# A minibinder for a helical face of an OmpA-like domain

The surface this binder covers is mostly one side of a helix, where two tryptophans, a tyrosine and a leucine lie among arginines and glutamates, together with a neighbouring loop. It belongs to an OmpA-like domain-containing protein from Pseudomonadota.

Target sequence: MRVALLAAAFLAASFSSAFAQDDMDRAERELRDAMAPAASQGAVVERVSPDEVRVRMPSDITFDFNRADVKYEFMPRISDLAHTLNRYPAMSVSIVGHADAIGSDEYNRRLSEWRAWSVSEVLAQFGVQQGRMRTSGMGEMAPIASNADEWGRARNRRVEISVRREPVYRDK

Starting binder: MIEDVDIDDPAEFLKFMREVLQKLFEGTYEGKSTSDEDWLKLFEFYKKRDFKGFKSLLKKVLAAQ

A model of the two together, with the target as the first chain:
């Protein structure tokens, strides 16, 4: 009886882990579907770990120059993202703004932080609970491409949304 | 104008706050500038929807010539 209880506990933990992976797989596909209309304009959805999907939105299609309000033309993408997030209410949402190296560090930090906040406000308008969301701006401090030319700078000008499932076990 | 904003209309107040933050950010608000610290304080009031705090600080920023 005690051996069977230990085996059952092991099997239950294994099934729980497999079931949790299915939720993130579905969330990934739905996030890709939400962003698919913007993929040709540089939007990317990427599975970065078993518990995290990342959406990268180019700032140039999301905002006007020097603006933090979300462009009207991009609102349907944010609406579809919000509807997906609302189907997975236990997943946390981290929104990080990024800039290129043009302008002062302080300017880029403020703009990127405001842009991240604006995205969270639009998600909240579409029903995403504010308590699920964290926002920050990195300014120019986390480039993913060279700032030496416009192609790299365009890639650095982005908002990244990380959708993360909480682990079943906590690390100490 | 700051005196013309109806503080009892939350949607108009939020629109005003965003416009002021944008113009201060661009350096085009009545030819005035603001320190990074004051801009960030205004931004915190905006995020909290603290109309009175925003209006009060904005008046101080504009008066400090």
């Amino acid at each position: 009886m005690r051996v069977a209880l230990l085996a059952a506990a092991f099997l239950a933990a294994s099934f729980s882990s497999a079931f949790a992976q299915d939720d993130m797989d579905r969330a990934e596909r739905e996030l890709r579907d939400a962003m698919a209309p913007a993929a040709s304009q540089g939007a990317v959805v990427e599975r970065v770990s078993p518990d995290e999907v990342r959406v990268r939105m180019p700032s140039d299609i999301t905002f006007d120059f020097n603006r933090a309000d979300v462009k009207y033309e991009f609102m349907p993408r944010i609406s579809d993202l919000a509807h997906t997030l609302n189907r997975y209410p236990a997943m946390s949402v981290s929104i990080v703004g990024h800039a290129d190296a043009i302008g002062s560090d302080e300017y880029n930090r403020r703009l990127s932080e405001w842009r991240a906040w604006s995205v969270s406000e639009v998600l909240a308008q579409f029903g995403v609970q504010q308590g699920r969301m964290r926002t920050s701006g990195m300014g120019e401090m986390a480039p993913i491409a060279s700032n030496a030319d416009e192609w790299g700078r365009a890639r650095n000008r982005r908002v990244e949304i990380s959708v993360r499932r909480e682990p079943v076990y906590r690390d100490k | 104008m700051i005196e013309d904003v109806d503080i009892d209309d939350p949607a108009e107040f939020l629109k005003f706050m965003r416009e002021v933050l944008q113009k201060l950010f661009e350096g085009t608000y009545e030819g005035k500038s603001t320190s990074d610290e004051d801009w960030l304080k205004l931004f915190e009031f905006y995020k909290k929807r603290d109309f009175k705090g925003f209006k009060s600080l904005l008046k101080k920023v504009l008066a400090a010539q």

The binder has three helices and 65 residues; every residue numbered 66 or higher below is the target's. Its first helix meets target Asn66, Tyr107 and Trp114, while its second runs from Glu106 to Glu121. Each variant is made from the best design so far, called the parent. All structures are computed, and each effect on binding is judged from a prediction model's assessment of the interface rather than measured.

## The aromatic centre and its charged border

The first variant has lysine in place of Arg18, histidine in place of Leu40, lysine in place of Phe43 and isoleucine in place of Tyr46. Predicted binding is weaker. Phe43 lies against target Glu113, Trp114 and Trp117, whereas lysine offers only a salt bridge to Glu113. Isoleucine grazes Trp117 and lacks the tyrosine's hydrogen bond to Glu121, and position 40 loses Arg110. A new charge pair apparently cannot repay these combined losses.

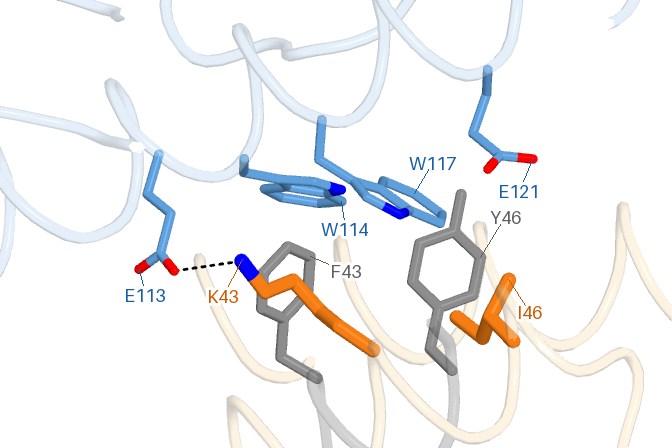
Lysine in place of Phe43 and isoleucine in place of Tyr46 near Trp114 and Trp117, with old side chains gray, new ones orange and target residues blue. Throughout, dashed lines are the polar contacts of just the one model drawn; some don't hold up in repeat predictions, and the text doesn't count them.

With alanine in place of Phe25 and tyrosine in place of Lys47, the design is far less likely to bind, by the model. In the parent, Phe25 rests on target Tyr107, Arg110 and Leu111, while Lys47 pairs with Glu113 and lies along Trp117. The variant cannot be placed reliably, and either replacement could be responsible.

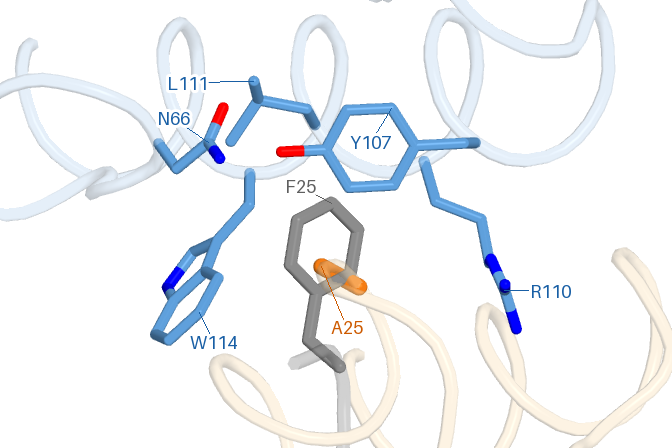
Alanine in place of Phe25, beside target Tyr107, Arg110 and Leu111.

Glutamate in place of Trp39, with lysine in place of Arg49, is predicted to be deleterious. Trp39 spans target Arg110 and Trp114; glutamate forms a salt bridge with the arginine but gives up the tryptophan. Lysine, in the loop after the second helix, does not maintain the bridge to Glu121. Both losses may contribute.

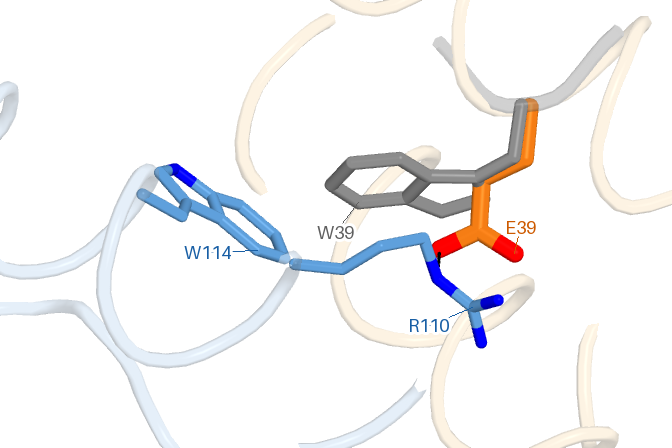
Glutamate in place of Trp39, with target Arg110 and Trp114.

The next variant combines glycine in place of Arg18, methionine in place of Phe25, lysine in place of Asp36 and tyrosine in place of Phe43, for a large predicted loss. No dependable binding arrangement emerges. Lysine reverses a charge that pairs with target Arg110, and glycine tends to destabilize helices, but the four effects cannot be separated.

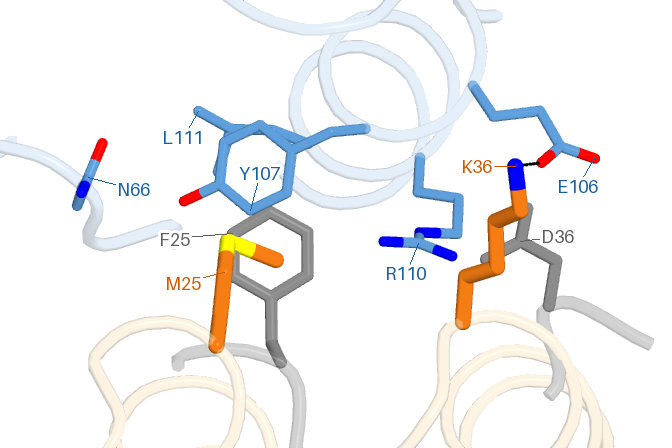
Methionine in place of Phe25 and lysine in place of Asp36, near target Glu106, Tyr107 and Arg110.

Aspartate in place of Leu40 gives a predicted gain. This second-helix leucine leans on target Arg110, whereas aspartate makes a salt bridge with Arg109. A carboxylate seems to suit this pair of arginines better than a hydrocarbon does. The variant becomes the parent.

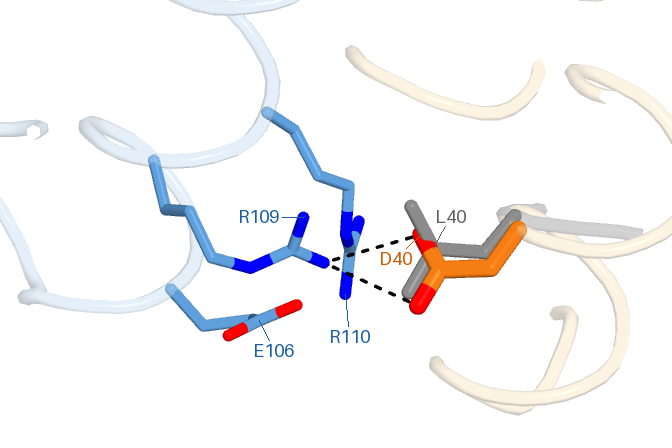
Aspartate in place of Leu40, near target Arg109 and Arg110.

## The Asn66 loop and the Tyr107 patch

Predicted binding is stronger with aspartate in place of Glu26 and arginine in place of Ala64. The shorter acid on the first helix keeps a hydrogen bond to target Asn66, and position 64, near the chain's end, stays clear of the target. Elsewhere, binder Arg18 gains a salt bridge to Glu121 and Gln22 leaves Trp114. The contacts at the replaced positions do not explain the gain. Both replacements are carried forward.

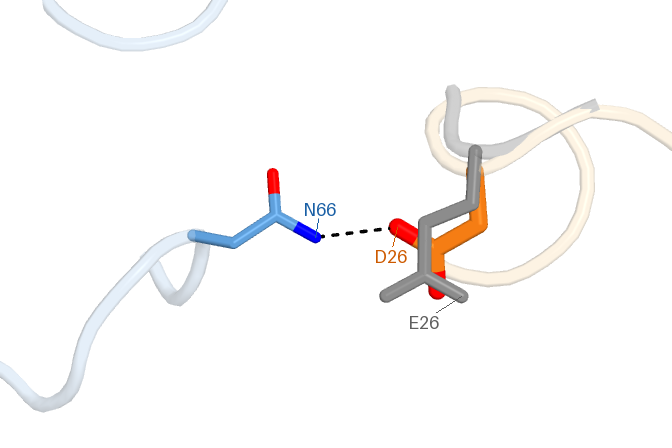
Aspartate in place of Glu26, beside target Asn66.

Glutamate in place of both Gln22 and Tyr46 is predicted to be strongly deleterious. Gln22 hydrogen-bonds to the backbone of target Asn66, and Tyr46 contacts Trp117 and hydrogen-bonds to Glu121. The model finds no convincing placement for the variant. Charged glutamate cannot donate hydrogen bonds, and at position 46 it may also repel Glu121.

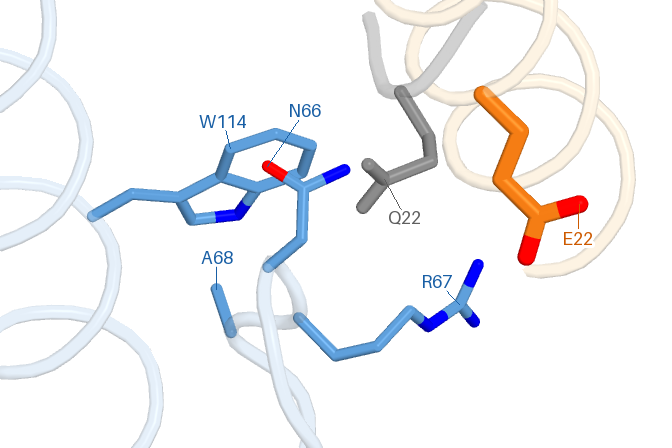
Glutamate in place of Gln22 near target Asn66 and Arg67, with the variant laid onto the parent's pose.

Alanine in place of Phe25, now with isoleucine in place of Phe43, brings a large predicted loss. Isoleucine still meets target Glu113 and Trp114, but alanine only brushes Tyr107 and gives up Asn66, Arg110 and Leu111. Neighbouring Asp26 also loses its hydrogen bond. The contacts point to the space vacated at position 25, although isoleucine may share the cost.

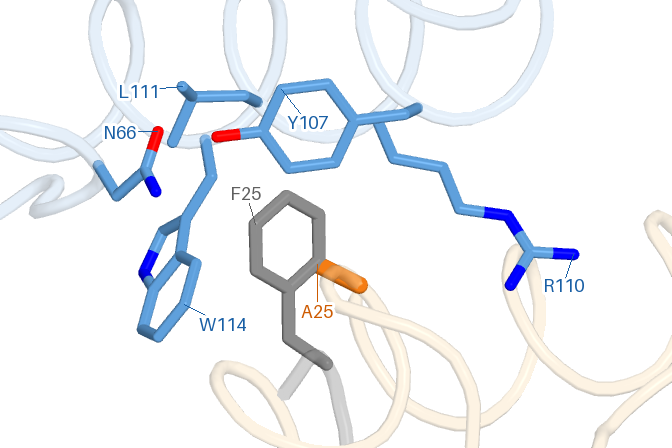
Alanine in place of Phe25, among target Asn66, Tyr107, Arg110 and Leu111.

Valine in place of Thr34 is predicted to be neutral. In the loop between the first two helices, threonine has no lasting contact with the target, and the similarly sized valine just reaches Arg110. The hydroxyl appears to matter little, and the parent is retained.

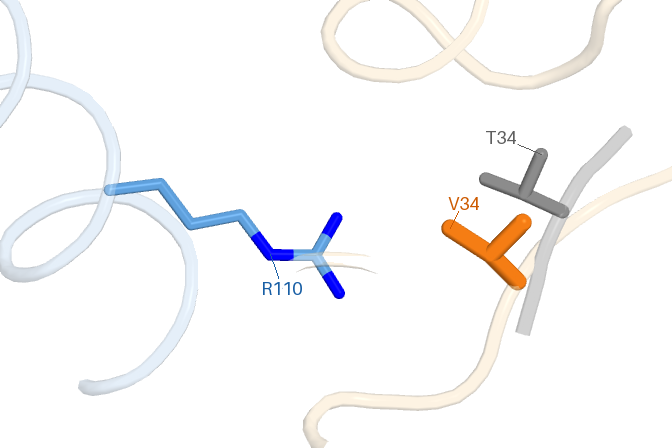
Valine in place of Thr34, near target Arg110.

Proline in place of Phe25 makes predicted binding much weaker. Of the ring's broad contact, only a light touch on target Arg110 remains, and binder Gln22 and Asp26 both lose their hydrogen bonds to Asn66. Proline lacks the backbone amide hydrogen a helix needs, so it probably distorts the first helix as well as covering less surface.

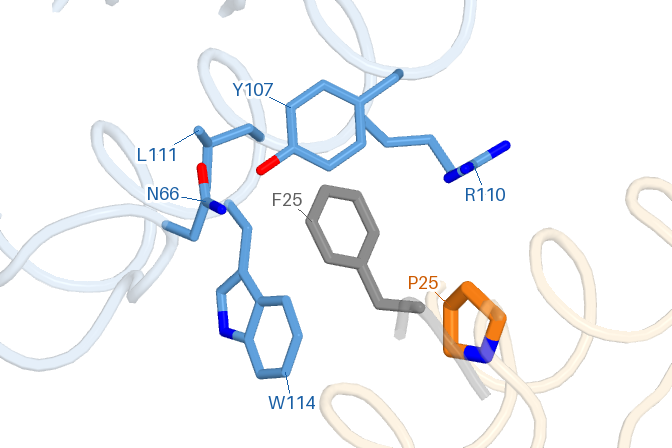
Proline in place of Phe25, with target Asn66, Tyr107 and Arg110.

## Around Trp114, Trp117 and Glu121

A variant with isoleucine in place of Leu21, histidine in place of Asp26, arginine in place of Lys47 and leucine in place of Arg49 is much less likely to bind, by the model. The first three positions keep their respective target partners, Trp114, Asn66 and Trp117. Position 49 loses a faint contact with Glu121, and binder Gln22 loses its hydrogen bond to the Asn66 backbone, though His26 makes one. These modest shifts do not account for so large an effect.

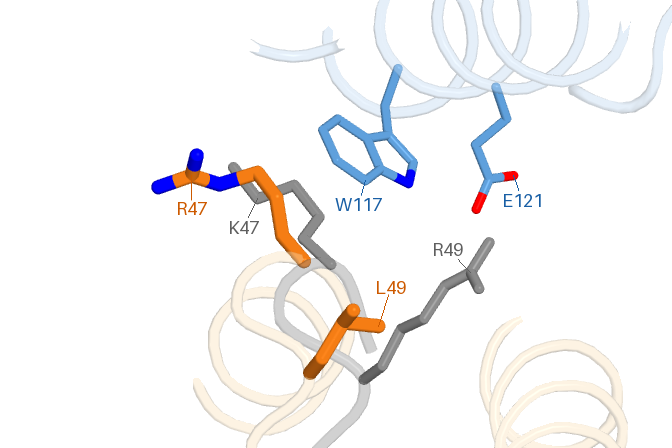
Arginine in place of Lys47 and leucine in place of Arg49, near target Trp117 and Glu121.

Pairing isoleucine in place of Leu21 with proline in place of Arg49 gives a large predicted loss. Isoleucine still contacts target Trp114, proline makes no stable contact, and binder Asp26 lets go of Asn66. This variant and the previous one both remove Arg49 and put a β-branched residue, less suited to a helix, at position 21. Either feature could underlie both results.

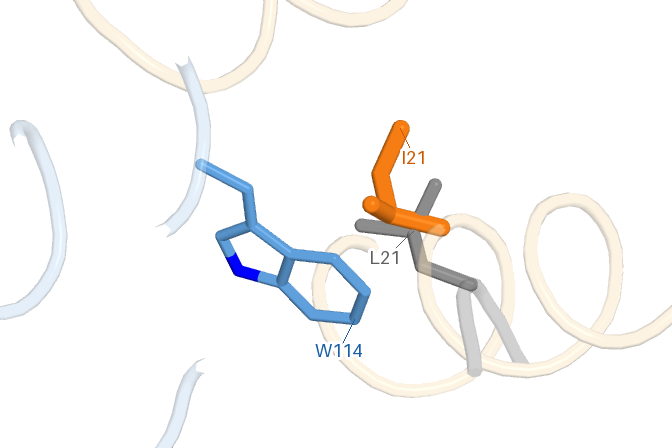
Isoleucine in place of Leu21, beside target Trp114.

Next come phenylalanine in place of Leu24, leucine in place of Phe25, methionine in place of Lys47 and glutamine in place of Lys59, together predicted to be beneficial. Leucine keeps target Tyr107, Arg110 and Leu111 and trades Asn66 for Trp114, so an aromatic ring appears dispensable here. Methionine lies on Trp117 as lysine does, Phe24 skims Arg110, and position 59, on the third helix, stays out of contact.

Binder Arg18 and Gln22 also settle against Trp114, the former giving up its bridge to Glu121, and the Ser35 backbone hydrogen-bonds to Arg110. Fuller enclosure of Trp114 may explain the gain, though no single replacement can be credited. All four pass into the parent.

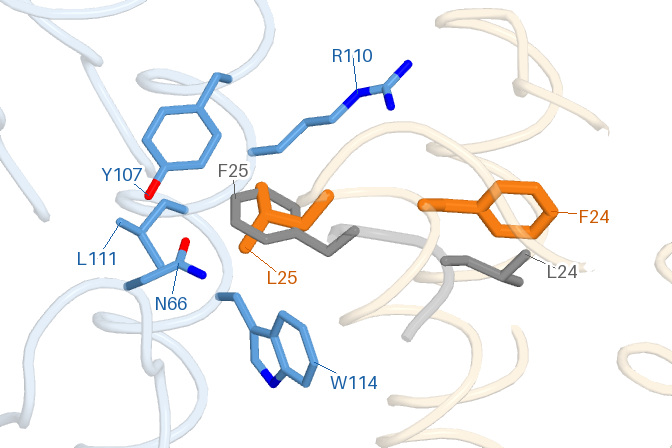
Leucine in place of Phe25 and phenylalanine in place of Leu24, near target Tyr107, Arg110 and Trp114.

With isoleucine in place of both Leu25 and Phe43, and glutamate in place of both Asp26 and Asp36, predicted binding is far weaker. Positions 25, 26 and 43 keep their partners. Glu36, however, bridges only to target Arg109, where aspartate also holds Arg110. Binder Trp39 leaves Trp114 and hydrogen-bonds to Glu113. These losses may matter, as may two β-branched residues within helices.

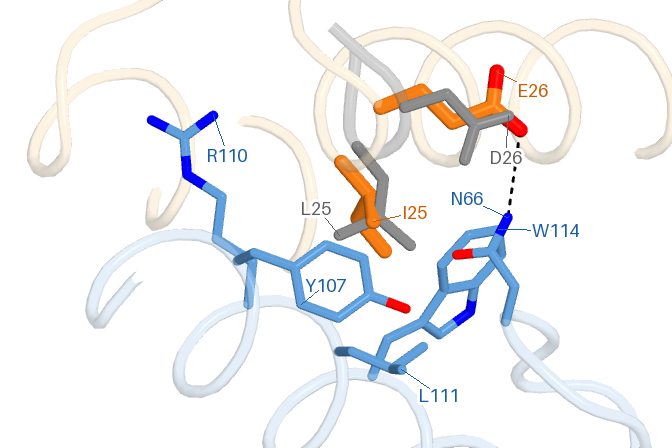
Isoleucine in place of Leu25 and glutamate in place of Asp26, near target Asn66, Tyr107 and Trp114.

Lysine in place of Arg18 leaves predicted binding essentially unchanged. Both side chains reach from the first helix to lie against target Trp114, and either long, positively charged residue seems to serve. The parent keeps arginine.

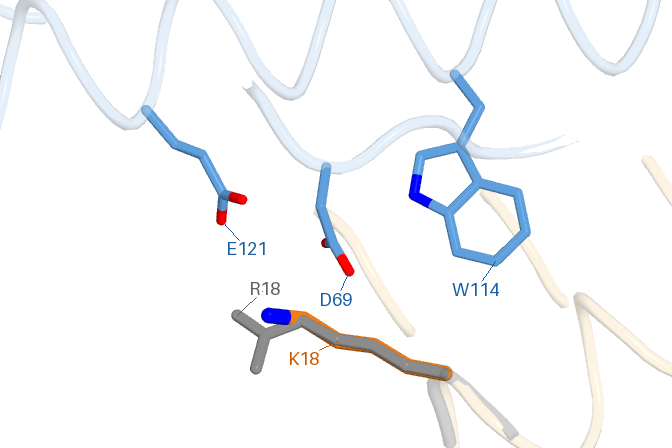
Lysine in place of Arg18, with target Asp69, Trp114 and Glu121.

Tryptophan in place of Tyr46 produces a predicted loss. Both rings contact target Trp114 and Trp117, while binder Arg18 gains a salt bridge to Asp69 but comes close to the like-charged Arg67. The larger ring may shift the fit, though the contacts give no clear cause.

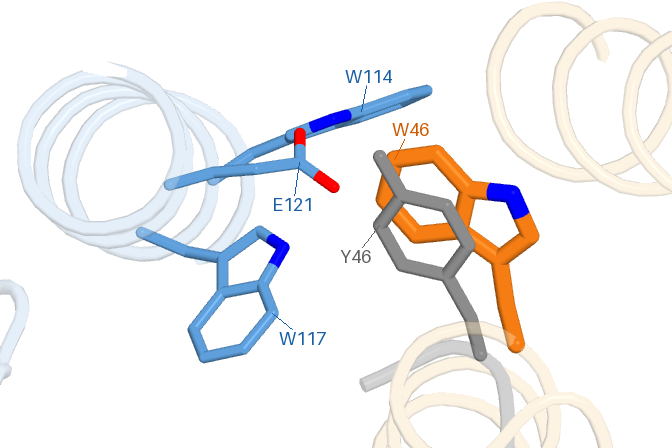
Tryptophan in place of Tyr46, beside target Trp114, Trp117 and Glu121.

## The whole interface

The best design carries Phe24, Leu25, Asp26, Asp40, Met47, Gln59 and Arg64. Its interface is confidently modelled, and its predicted binding is far stronger than that of the starting binder.

Final binder: MIEDVDIDDPAEFLKFMREVLQKFLDGTYEGKSTSDEDWDKLFEFYMKRDFKGFKSLLQKVLARQ

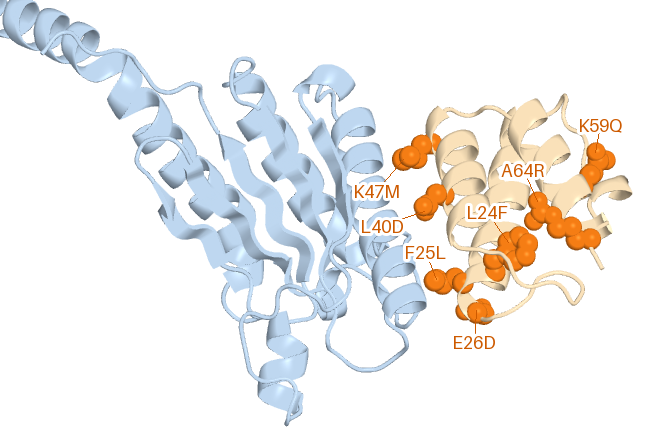
The final complex, with the target pale blue, the binder pale orange and side chains that differ from the start as orange spheres.

The predictions favor a nonpolar centre over the target's two tryptophans. Binder Leu21, Trp39, Phe43 and Tyr46 surround Trp114, joined by arginine or lysine at position 18, while Phe43, Tyr46 and Met47 cover Trp117. Position 25 calls for a substantial hydrophobic side chain, leucine or phenylalanine, against Tyr107, Arg110 and Leu111.

Around that centre, they favor complementary polar groups: aspartates at binder positions 36 and 40 for the target's Arg109 and Arg110 patch, Gln22 and Asp26 for hydrogen bonds to Asn66, and Arg49 near Glu121. Only the benefit of Asp40 is shown in isolation.

The predictions argue directly against proline at position 25 and tryptophan at position 46. Less certainly, because the evidence comes from combined replacements, they disfavor alanine at 25, isoleucine at 21, 25 or 43, the removal of Arg49, and charged residues in place of the aromatics at 39, 43 and 46, even where a new salt bridge forms.